Antibody Fv variants against a Paenibacillus WYL domain-containing protein

Target sequence: MIQNYIGRTVQIIYNDRNRKISIRTIEVRAVRDSKVKAFCLDANAPRTFNIEQIIDVELVKQRAG

Starting Fv, numbered sequentially along each chain: VH: QVQLVQSGAEVKKPGASVKVSCKASGYTFDFPTINWVRQAPRQGLEWMGMIILFNNEPRYAQKFKDRVTMTRDTSTSTVYMELSSLRSEDTAVYYCARDDYYSNGDLLSYWGQGTLVTVSS VL: DIVMTQTPLSLSVTPGQPASISCRSSESLVDDDGDNYLYWYLHKPGQPPQLLIYLASDRASGVPDRFSGSGSGTDFTLKISRVEAEDVGVYYCMQYVEDPITFGGGTKVEIK

Structure prediction before any mutation:
């Protein structure tokens, strides 16, 4: 599902390794080996997320087309 | 085969501007984030900024914020870096670099050949 | 800005012998998931920099297994188990756990 958003900005609900839930706004760059490579707008830096730790994904409604 | 091909060497006078291009070829999909990194003679690598694919907004290192402009032309797969108010200490080789997440790489995996900019009076 | 300090500044190695390069950061390079955003590059004369190691310990595609990275937090090491002539150049560590990207000062490796 997240692979359908490569090149798009989404919000994810993410359960980190410490079982803390957070919302991350990310630009999805690649999906590979059960990992998501993204630029995280909240951290202002690249981040890697584990797909199995992504609870939910919502497209950011800015530039529909 | 992905390649980043940069424009040729330039000689500039203090106070002038330079605009370096970086063209992606062999490119199959998506718009990468392009970083610019320079190396002055006998110095280390210095990050200047990047242009982020999604929001089409550049992010600049604070040192260069007032003198650098990064732009892109998606129709030609080309990114530009323009540095104004040049000083002799801006003499350096300027590199563009992109990420490669599909070929077992990560950040700054692919680099252009470099563009020498010489600033002399 | 995160300061990256490399040691030694230069290293002269007999071919076939091991080499070890240290990189220390002024702040932790670990994200919320425990990943270390530390990268190693080799800059050979006349070539652009080449990625060797990403996320502290993962080898980039095509990099020989004599290169290994280790470390966590603020202390990182690049090891070359047997230095070869083609390994000559300047090695840089880089962090991108946060803006701005910062590089270490470099470690020049030569064959003696």
């Amino acid at each position: 599902m997240i692979q359908n958003y490569i090149g798009r900005t989404v919000q994810i609900i993410y359960n980190d390794r410490n079982r803390k839930i957070s919302i991350r706004t990310i630009e999805v760059r690649a999906v590979r080996d059960s990992k998501v490579k993204a630029f995280c707008l909240d951290a202002n830096a690249p981040r890697t997320f584990n797909i199995e730790q992504i609870i939910d994904v919502e497209l950011v409604k800015q530039r529909a087309g | 085969q992905v390649q980043l091909v940069q424009s040729g060497a330039e000689v500039k006078k203090p106070g002038a501007s330079v605009k370096v291009s970086c063209k992606a070829s062999g490119y199959t999909f998506d718009f990468p984030t392009i970083n610019w990194v320079r190396q002055a003679p006998r110095q280390g690598l210095e990050w200047m900024g990047m242009i982020i694919l999604f929001n089409n907004e550049p992010r600049y290192a604070q040192k260069f914020k007032d003198r650098v402009t990064m732009t892109r032309d998606t129709s030609t797969s080309t990114v530009y870096m323009e540095l104004s108010s040049l000083r002799s200490e801006d003499t350096a080789v300027y590199y563009c670099a992109r990420d490669d997440y599909y070929s077992n790489g990560d950040l700054l995996s692919y680099w252009g050949q470099g563009t020498l900019v010489t600033v002399s009076s | 800005d995160i300061v990256m300090t490399q040691t030694p500044l230069s290293l002269s190695v007999t071919p076939g012998q091991p080499a070890s390069i240290s990189c220390r950061s002024s702040e932790s390079l670990v994200d919320d998931d425990g990943d270390n955003y530390l990268y190693w590059y080799l800059h050979k004369p006349g070539q652009p920099p080449q990625l060797l190691i990403y996320l502290a310990s993962d080898r980039a595609s095509g990099v020989p297994d004599r290169f290994s990275g280790s470390g966590s937090g603020t202390d990182f090491t690049l090891k070359i188990s047997r230095v070869e002539a083609e390994d000559v150049g300047v090695y840089y560590c880089m962090q991108y756990v946060e803006d701005p990207i910062t590089f270490g000062g470099g470690t020049k490796v030569e064959i003696k």

Every structure and binding effect described here was computed, not measured.

Trial 1. With light-chain p.Asp31Gln, in CDR-L1, computed binding went down relative to the starting design. The aspartate had rested against target Arg47, whereas the glutamine variant could not be placed reliably. Removing a negative charge beside an arginine may have contributed, as may lengthening the side chain.

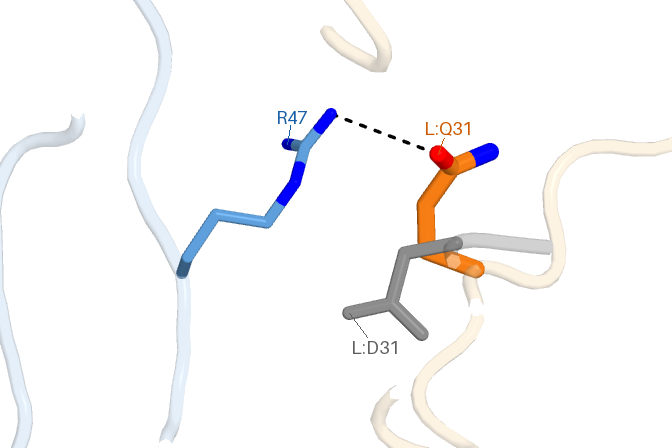
Light-chain p.Asp31Gln beside target Arg47, with the old side chain in gray, the new one in orange and the target in blue. These views use one predicted model apiece and draw its polar contacts as dashes; the text counts only contacts that most of the models share.

Trial 2. Heavy-chain p.Asp99Gln, in CDR-H3, sent computed binding sharply down. Asp99 had formed a salt bridge with target Arg29, and no trustworthy complex emerged for the variant. Glutamine can form hydrogen bonds but carries no charge, which suggested that the ion pair mattered.

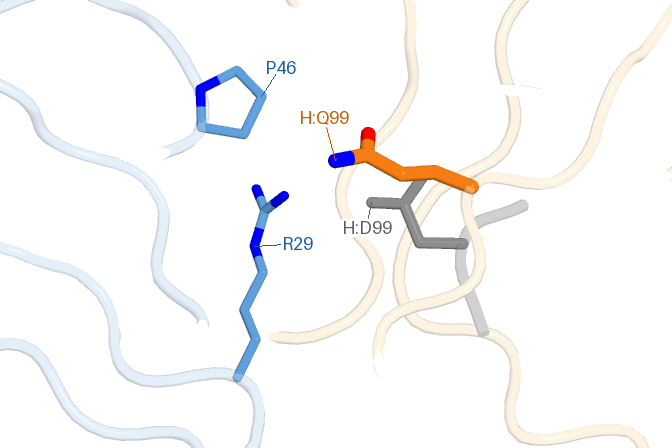
Heavy-chain p.Asp99Gln with target Arg29 and Pro46.

Trial 3. Light-chain p.Asp33Tyr, in CDR-L1, brought computed binding far down. The aspartate had lain against target Tyr14, hydrogen-bonding to it and to the backbone of target Arg17. The variant's placement was uncertain, but a bulky ring probably could not reproduce the bonds of a compact carboxylate.

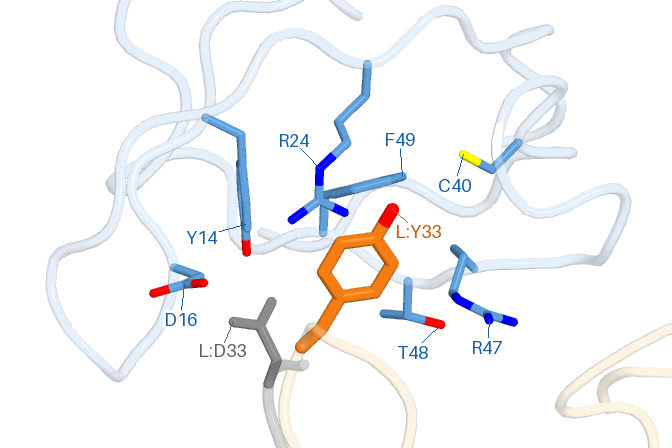
Light-chain p.Asp33Tyr, laid onto the earlier design's pose, near target Tyr14, Asp16, Arg24 and Arg47.

Trial 4. After light-chain p.Tyr96Arg, in CDR-L3, computed binding went down. The tyrosine had covered target Ala45 and Pro46, and the arginine variant yielded no dependable model. A flexible, charged side chain was presumably a poor match for this small nonpolar patch.

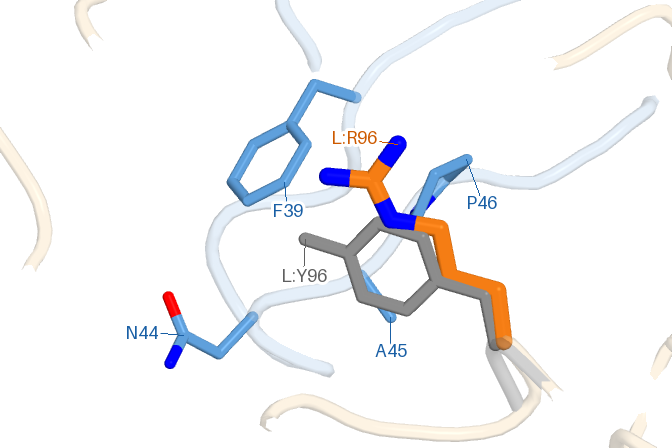
Light-chain p.Tyr96Arg, superimposed on the earlier design's pose, with target Phe39, Asn44, Ala45 and Pro46.

Trial 5. The CDR-L1 replacement light-chain p.Asp31Glu moved computed binding down. Whether the contact with target Arg47 survived was unclear, because the complex could not be modelled with confidence. Glutamate kept the charge yet fared worse, as glutamine had, so their shared extra length seemed a better explanation than charge alone.

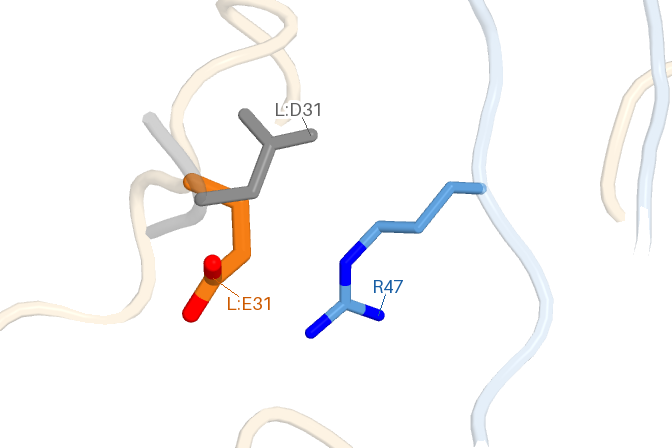
Light-chain p.Asp31Glu next to target Arg47.

Trial 6. With heavy-chain p.Ile52Asn, in CDR-H2, computed binding went up by a wide margin. Isoleucine had leaned on target Phe39; asparagine instead formed a hydrogen bond with target Glu27. An amide can donate a hydrogen bond to a carboxylate, and here that was apparently worth more than the hydrophobic contact. This variant became the running best.

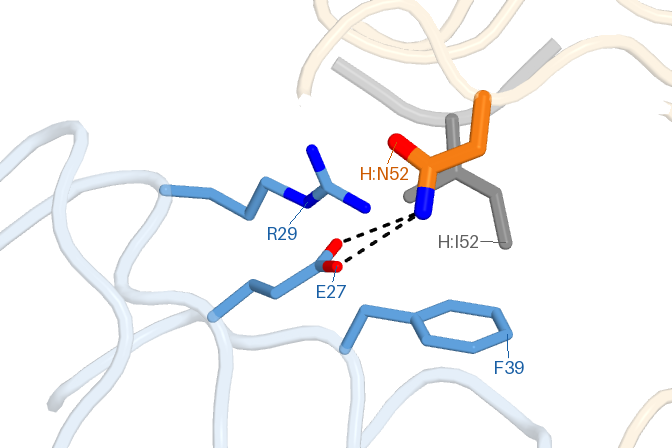
Heavy-chain p.Ile52Asn among target Glu27, Arg29 and Phe39.

Trial 7. Light-chain p.Tyr96His, in CDR-L3, drove computed binding steeply down. Histidine still touched target Ala45 and Pro46, while a backbone hydrogen bond to target Arg32 passed from heavy-chain Tyr101 to its neighbour Tyr102. These contacts did not explain so large a loss. Taken with the arginine result, it hinted that the patch preferred a larger, more hydrophobic ring.

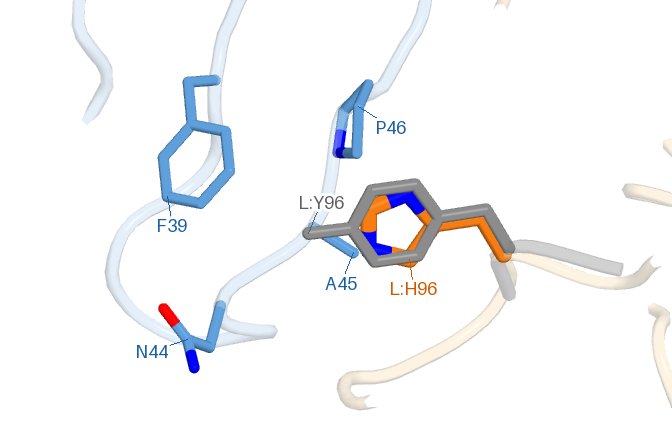
Light-chain p.Tyr96His with target Phe39, Asn44, Ala45 and Pro46.

Trial 8. When heavy-chain p.Tyr101Ser was made in CDR-H3, computed binding went down. Tyrosine had spread across target Arg29, Ala30 and Lys37, with a backbone hydrogen bond to target Arg32. Serine only grazed the first three and lost that bond. Heavy-chain Asp100 and Ser103 gained backbone hydrogen bonds to target Lys37, but these apparently did not make up for the ring's broad surface.

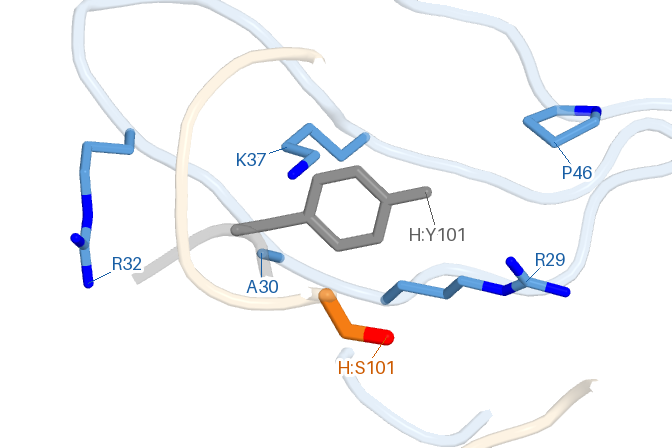
Heavy-chain p.Tyr101Ser facing target Arg29, Ala30, Arg32 and Lys37.

Trial 9. Light-chain p.Val97Tyr, in CDR-L3, took computed binding up. The position kept its backbone hydrogen bond to target Arg47 and now also packed against that residue. Elsewhere, heavy-chain Phe54 reached target Ile6, while light-chain Asp31 lost its packing and salt bridge with target Arg47. Aromatic rings pair well with arginine, which plausibly outweighed that loss. The replacement joined heavy-chain Asn52 in the running best.

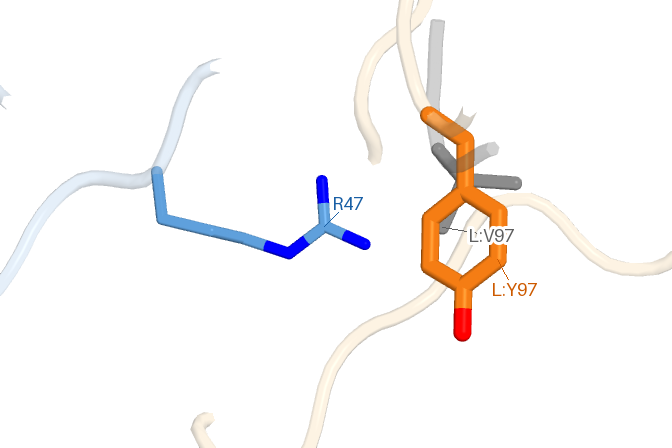
Light-chain p.Val97Tyr alongside target Arg47.

Trial 10. With light-chain p.Asp33Trp, in CDR-L1, computed binding went far down. In the running best, the aspartate hydrogen-bonded to target Tyr14, Gln53 and the Arg17 backbone. Tryptophan, like tyrosine before it, left the binding mode unresolved, strengthening the inference that this polar site needed a small hydrogen-bond acceptor.

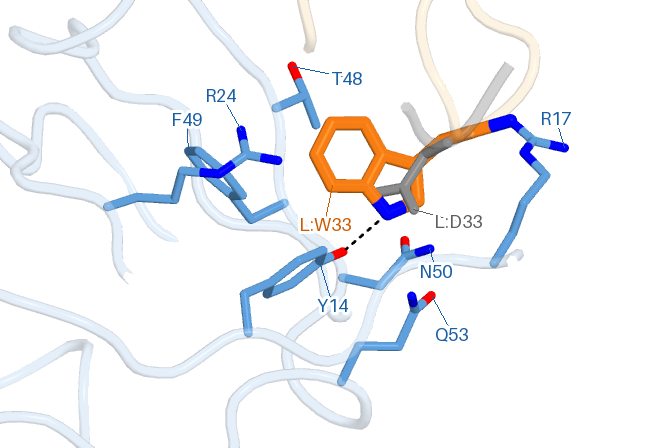
Light-chain p.Asp33Trp near target Tyr14, Arg17, Arg24 and Gln53.

Trial 11. Light-chain p.Tyr37Phe, in CDR-L1, brought computed binding down. The ring stayed against target Arg47, but without the hydroxyl the hydrogen bond to the target Thr48 backbone disappeared. That was the likeliest cause, although heavy-chain contacts also shifted: Asp99 gained a salt bridge to target Arg29, while Pro32 and Phe54 left target Arg29 and Ile6, respectively.

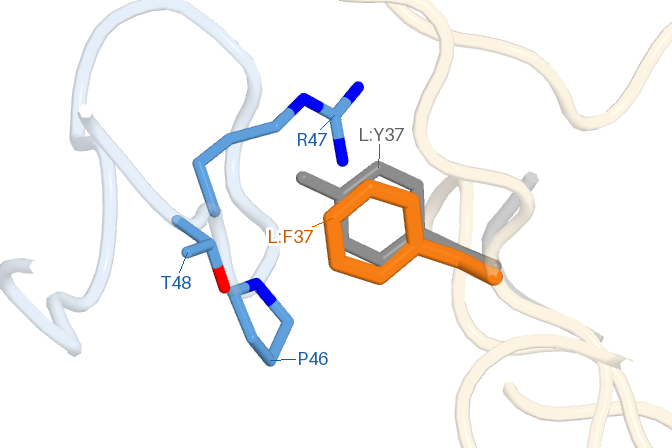
Light-chain p.Tyr37Phe with target Pro46, Arg47 and Thr48.

Trial 12. Following light-chain p.Asp99Leu, in CDR-L3, computed binding went sharply down. Aspartate had only brushed target Asn44 and Ala45 in the running best, whereas leucine packed against target Phe39 and Asn44 and formed a backbone-to-backbone hydrogen bond with the latter. Heavy-chain Thr33 gained a hydrogen bond to target Arg29, but heavy-chain Pro32 left that arginine and light-chain Tyr96 left target Ala45. The contacts offered no clear reason for the size of the drop, a reminder that added contacts need not improve a design.

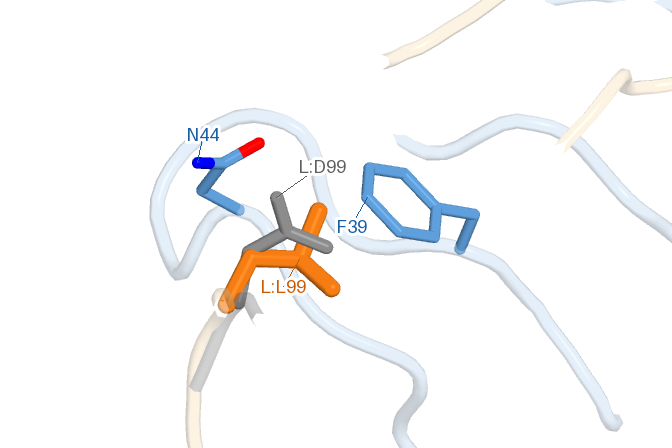
Light-chain p.Asp99Leu beside target Phe39 and Asn44.

Trial 13. Light-chain p.Gly34Glu, in CDR-L1, left computed binding essentially unchanged. Glycine had scarcely reached target Arg17, and glutamate formed a salt bridge with it. The cost of desolvating the charges, or of losing glycine's backbone freedom, may have cancelled the benefit. The replacement was not kept.

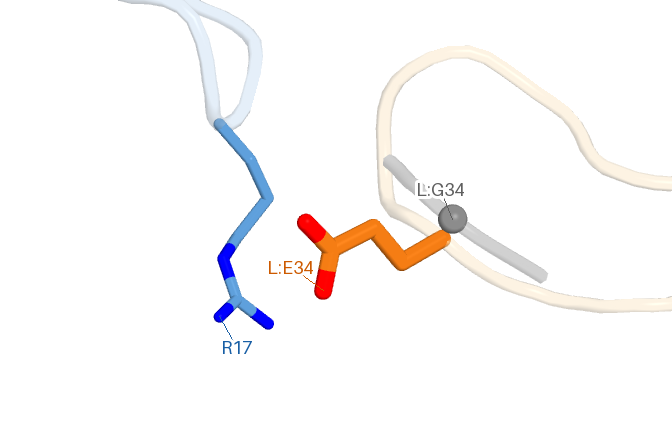
Light-chain p.Gly34Glu and target Arg17.

Trial 14. With light-chain p.Tyr97Phe, in CDR-L3, computed binding held about level. Phenylalanine preserved both the packing and the backbone hydrogen bond with target Arg47, though heavy-chain Pro32 and Phe54 lost touch with target Arg29 and Ile6, respectively. The hydroxyl thus seemed dispensable here, unlike that of light-chain Tyr37. The running best retained tyrosine.

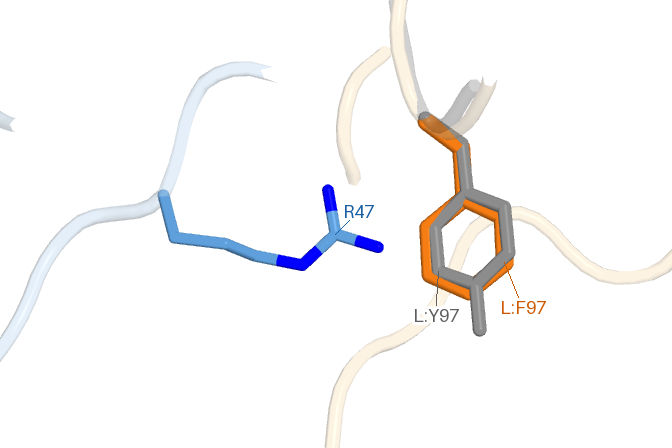
Light-chain p.Tyr97Phe next to target Arg47.

Trial 15. Heavy-chain p.Tyr102Trp, in CDR-H3, made little difference to computed binding. The larger ring settled against target Arg32, which tyrosine had only skimmed. Heavy-chain Phe31 gained contact with target Ile6 and Gly7, and heavy-chain Asp99 a salt bridge to target Arg29, while the same two heavy-chain contacts vanished as in trial 14. Gains and losses perhaps balanced, and the running best stayed as it was.

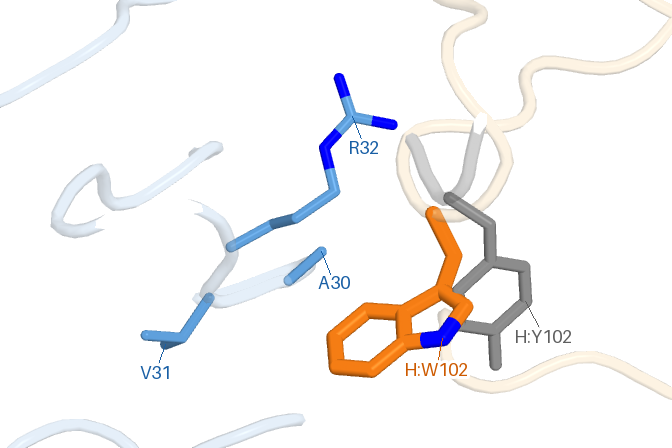
Heavy-chain p.Tyr102Trp with target Ala30, Val31 and Arg32.

Trial 16. The CDR-H1 replacement heavy-chain p.Pro32Tyr pushed computed binding far down. Proline had rested on target Arg29, but tyrosine found no lasting partner. Heavy-chain Phe31 took up contact with that arginine, heavy-chain Tyr101 exchanged target Ala30 for Pro46 and Arg47, and heavy-chain Phe54 left target Ile6. Heavy-chain Asn52 also lost its hydrogen bond to target Glu27. The rigid proline may therefore have helped hold the neighbouring loops in place.

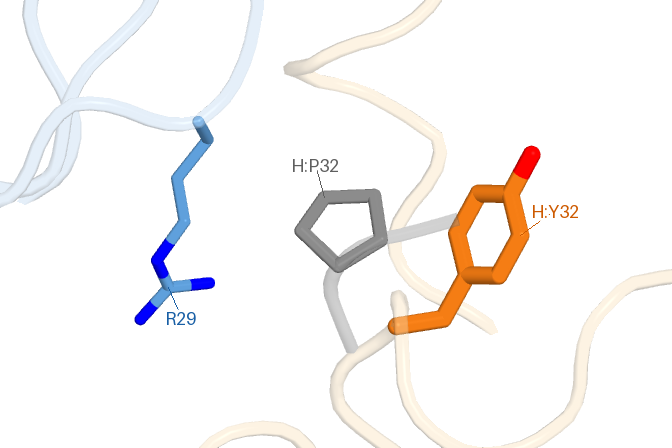
Heavy-chain p.Pro32Tyr near target Arg29.

Trial 17. With light-chain p.Asp35Asn, in CDR-L1, computed binding went up. Aspartate had made only marginal contact with target Thr48, whereas asparagine hydrogen-bonded to its backbone. Unlike a carboxylate, an amide can donate to a backbone carbonyl, a plausible source of the gain. Light-chain Asp32 also acquired a backbone hydrogen bond to target Arg17, while heavy-chain Phe54 parted from target Ile6. This variant became the running best.

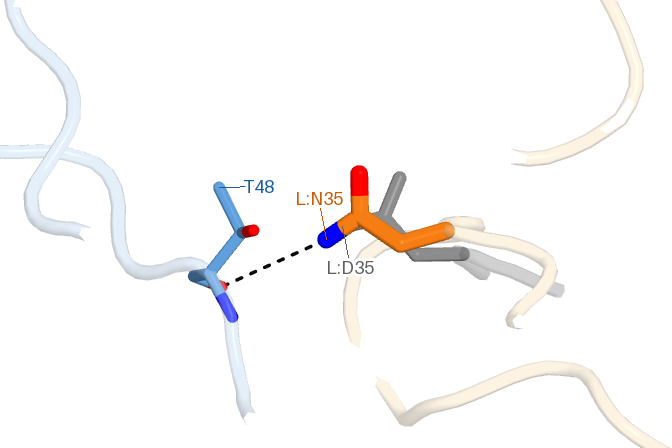
Light-chain p.Asp35Asn beside target Thr48.

The best design overall combined heavy-chain p.Ile52Asn with light-chain p.Asp35Asn/p.Val97Tyr. Its computed binding was far above that of the starting design, and its interface was predicted with confidence.

Final Fv: VH: QVQLVQSGAEVKKPGASVKVSCKASGYTFDFPTINWVRQAPRQGLEWMGMINLFNNEPRYAQKFKDRVTMTRDTSTSTVYMELSSLRSEDTAVYYCARDDYYSNGDLLSYWGQGTLVTVSS VL: DIVMTQTPLSLSVTPGQPASISCRSSESLVDDDGNNYLYWYLHKPGQPPQLLIYLASDRASGVPDRFSGSGSGTDFTLKISRVEAEDVGVYYCMQYYEDPITFGGGTKVEIK

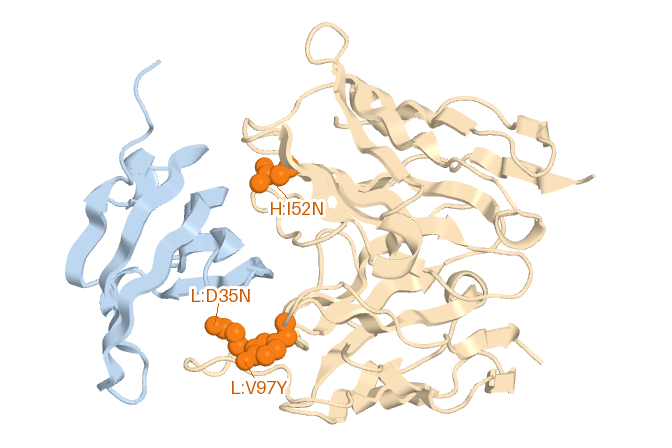
The whole final complex, with the target in pale blue, the binder in pale orange and the side chains that differ from the start as orange spheres.

On the heavy chain, the predictions favored a hydrogen-bond donor, asparagine, at position 52 for target Glu27, an aspartate at 99 for target Arg29, and a broad aromatic at 101 across target Arg29, Ala30 and Lys37. Proline was strongly preferred to tyrosine at heavy-chain position 32. Heavy-chain Arg59, Asp106 and Leu107 also met the target, at Phe39 and Asn44, Lys37, and Pro46, respectively, but were not varied.

On the light chain, the predictions favored aspartate at 33 for the polar site around target Tyr14, and tyrosine at 96 over target Ala45 and Pro46. They also favored a ring at 97, either tyrosine or phenylalanine, against target Arg47, with light-chain Asn35 and Tyr37 hydrogen-bonding to the target Thr48 backbone. They argued against lengthening light-chain Asp31, putting bulky aromatics at light-chain 33, or placing leucine at light-chain 99. An extra salt bridge to target Arg17 or a larger ring against target Arg32 brought no clear predicted gain.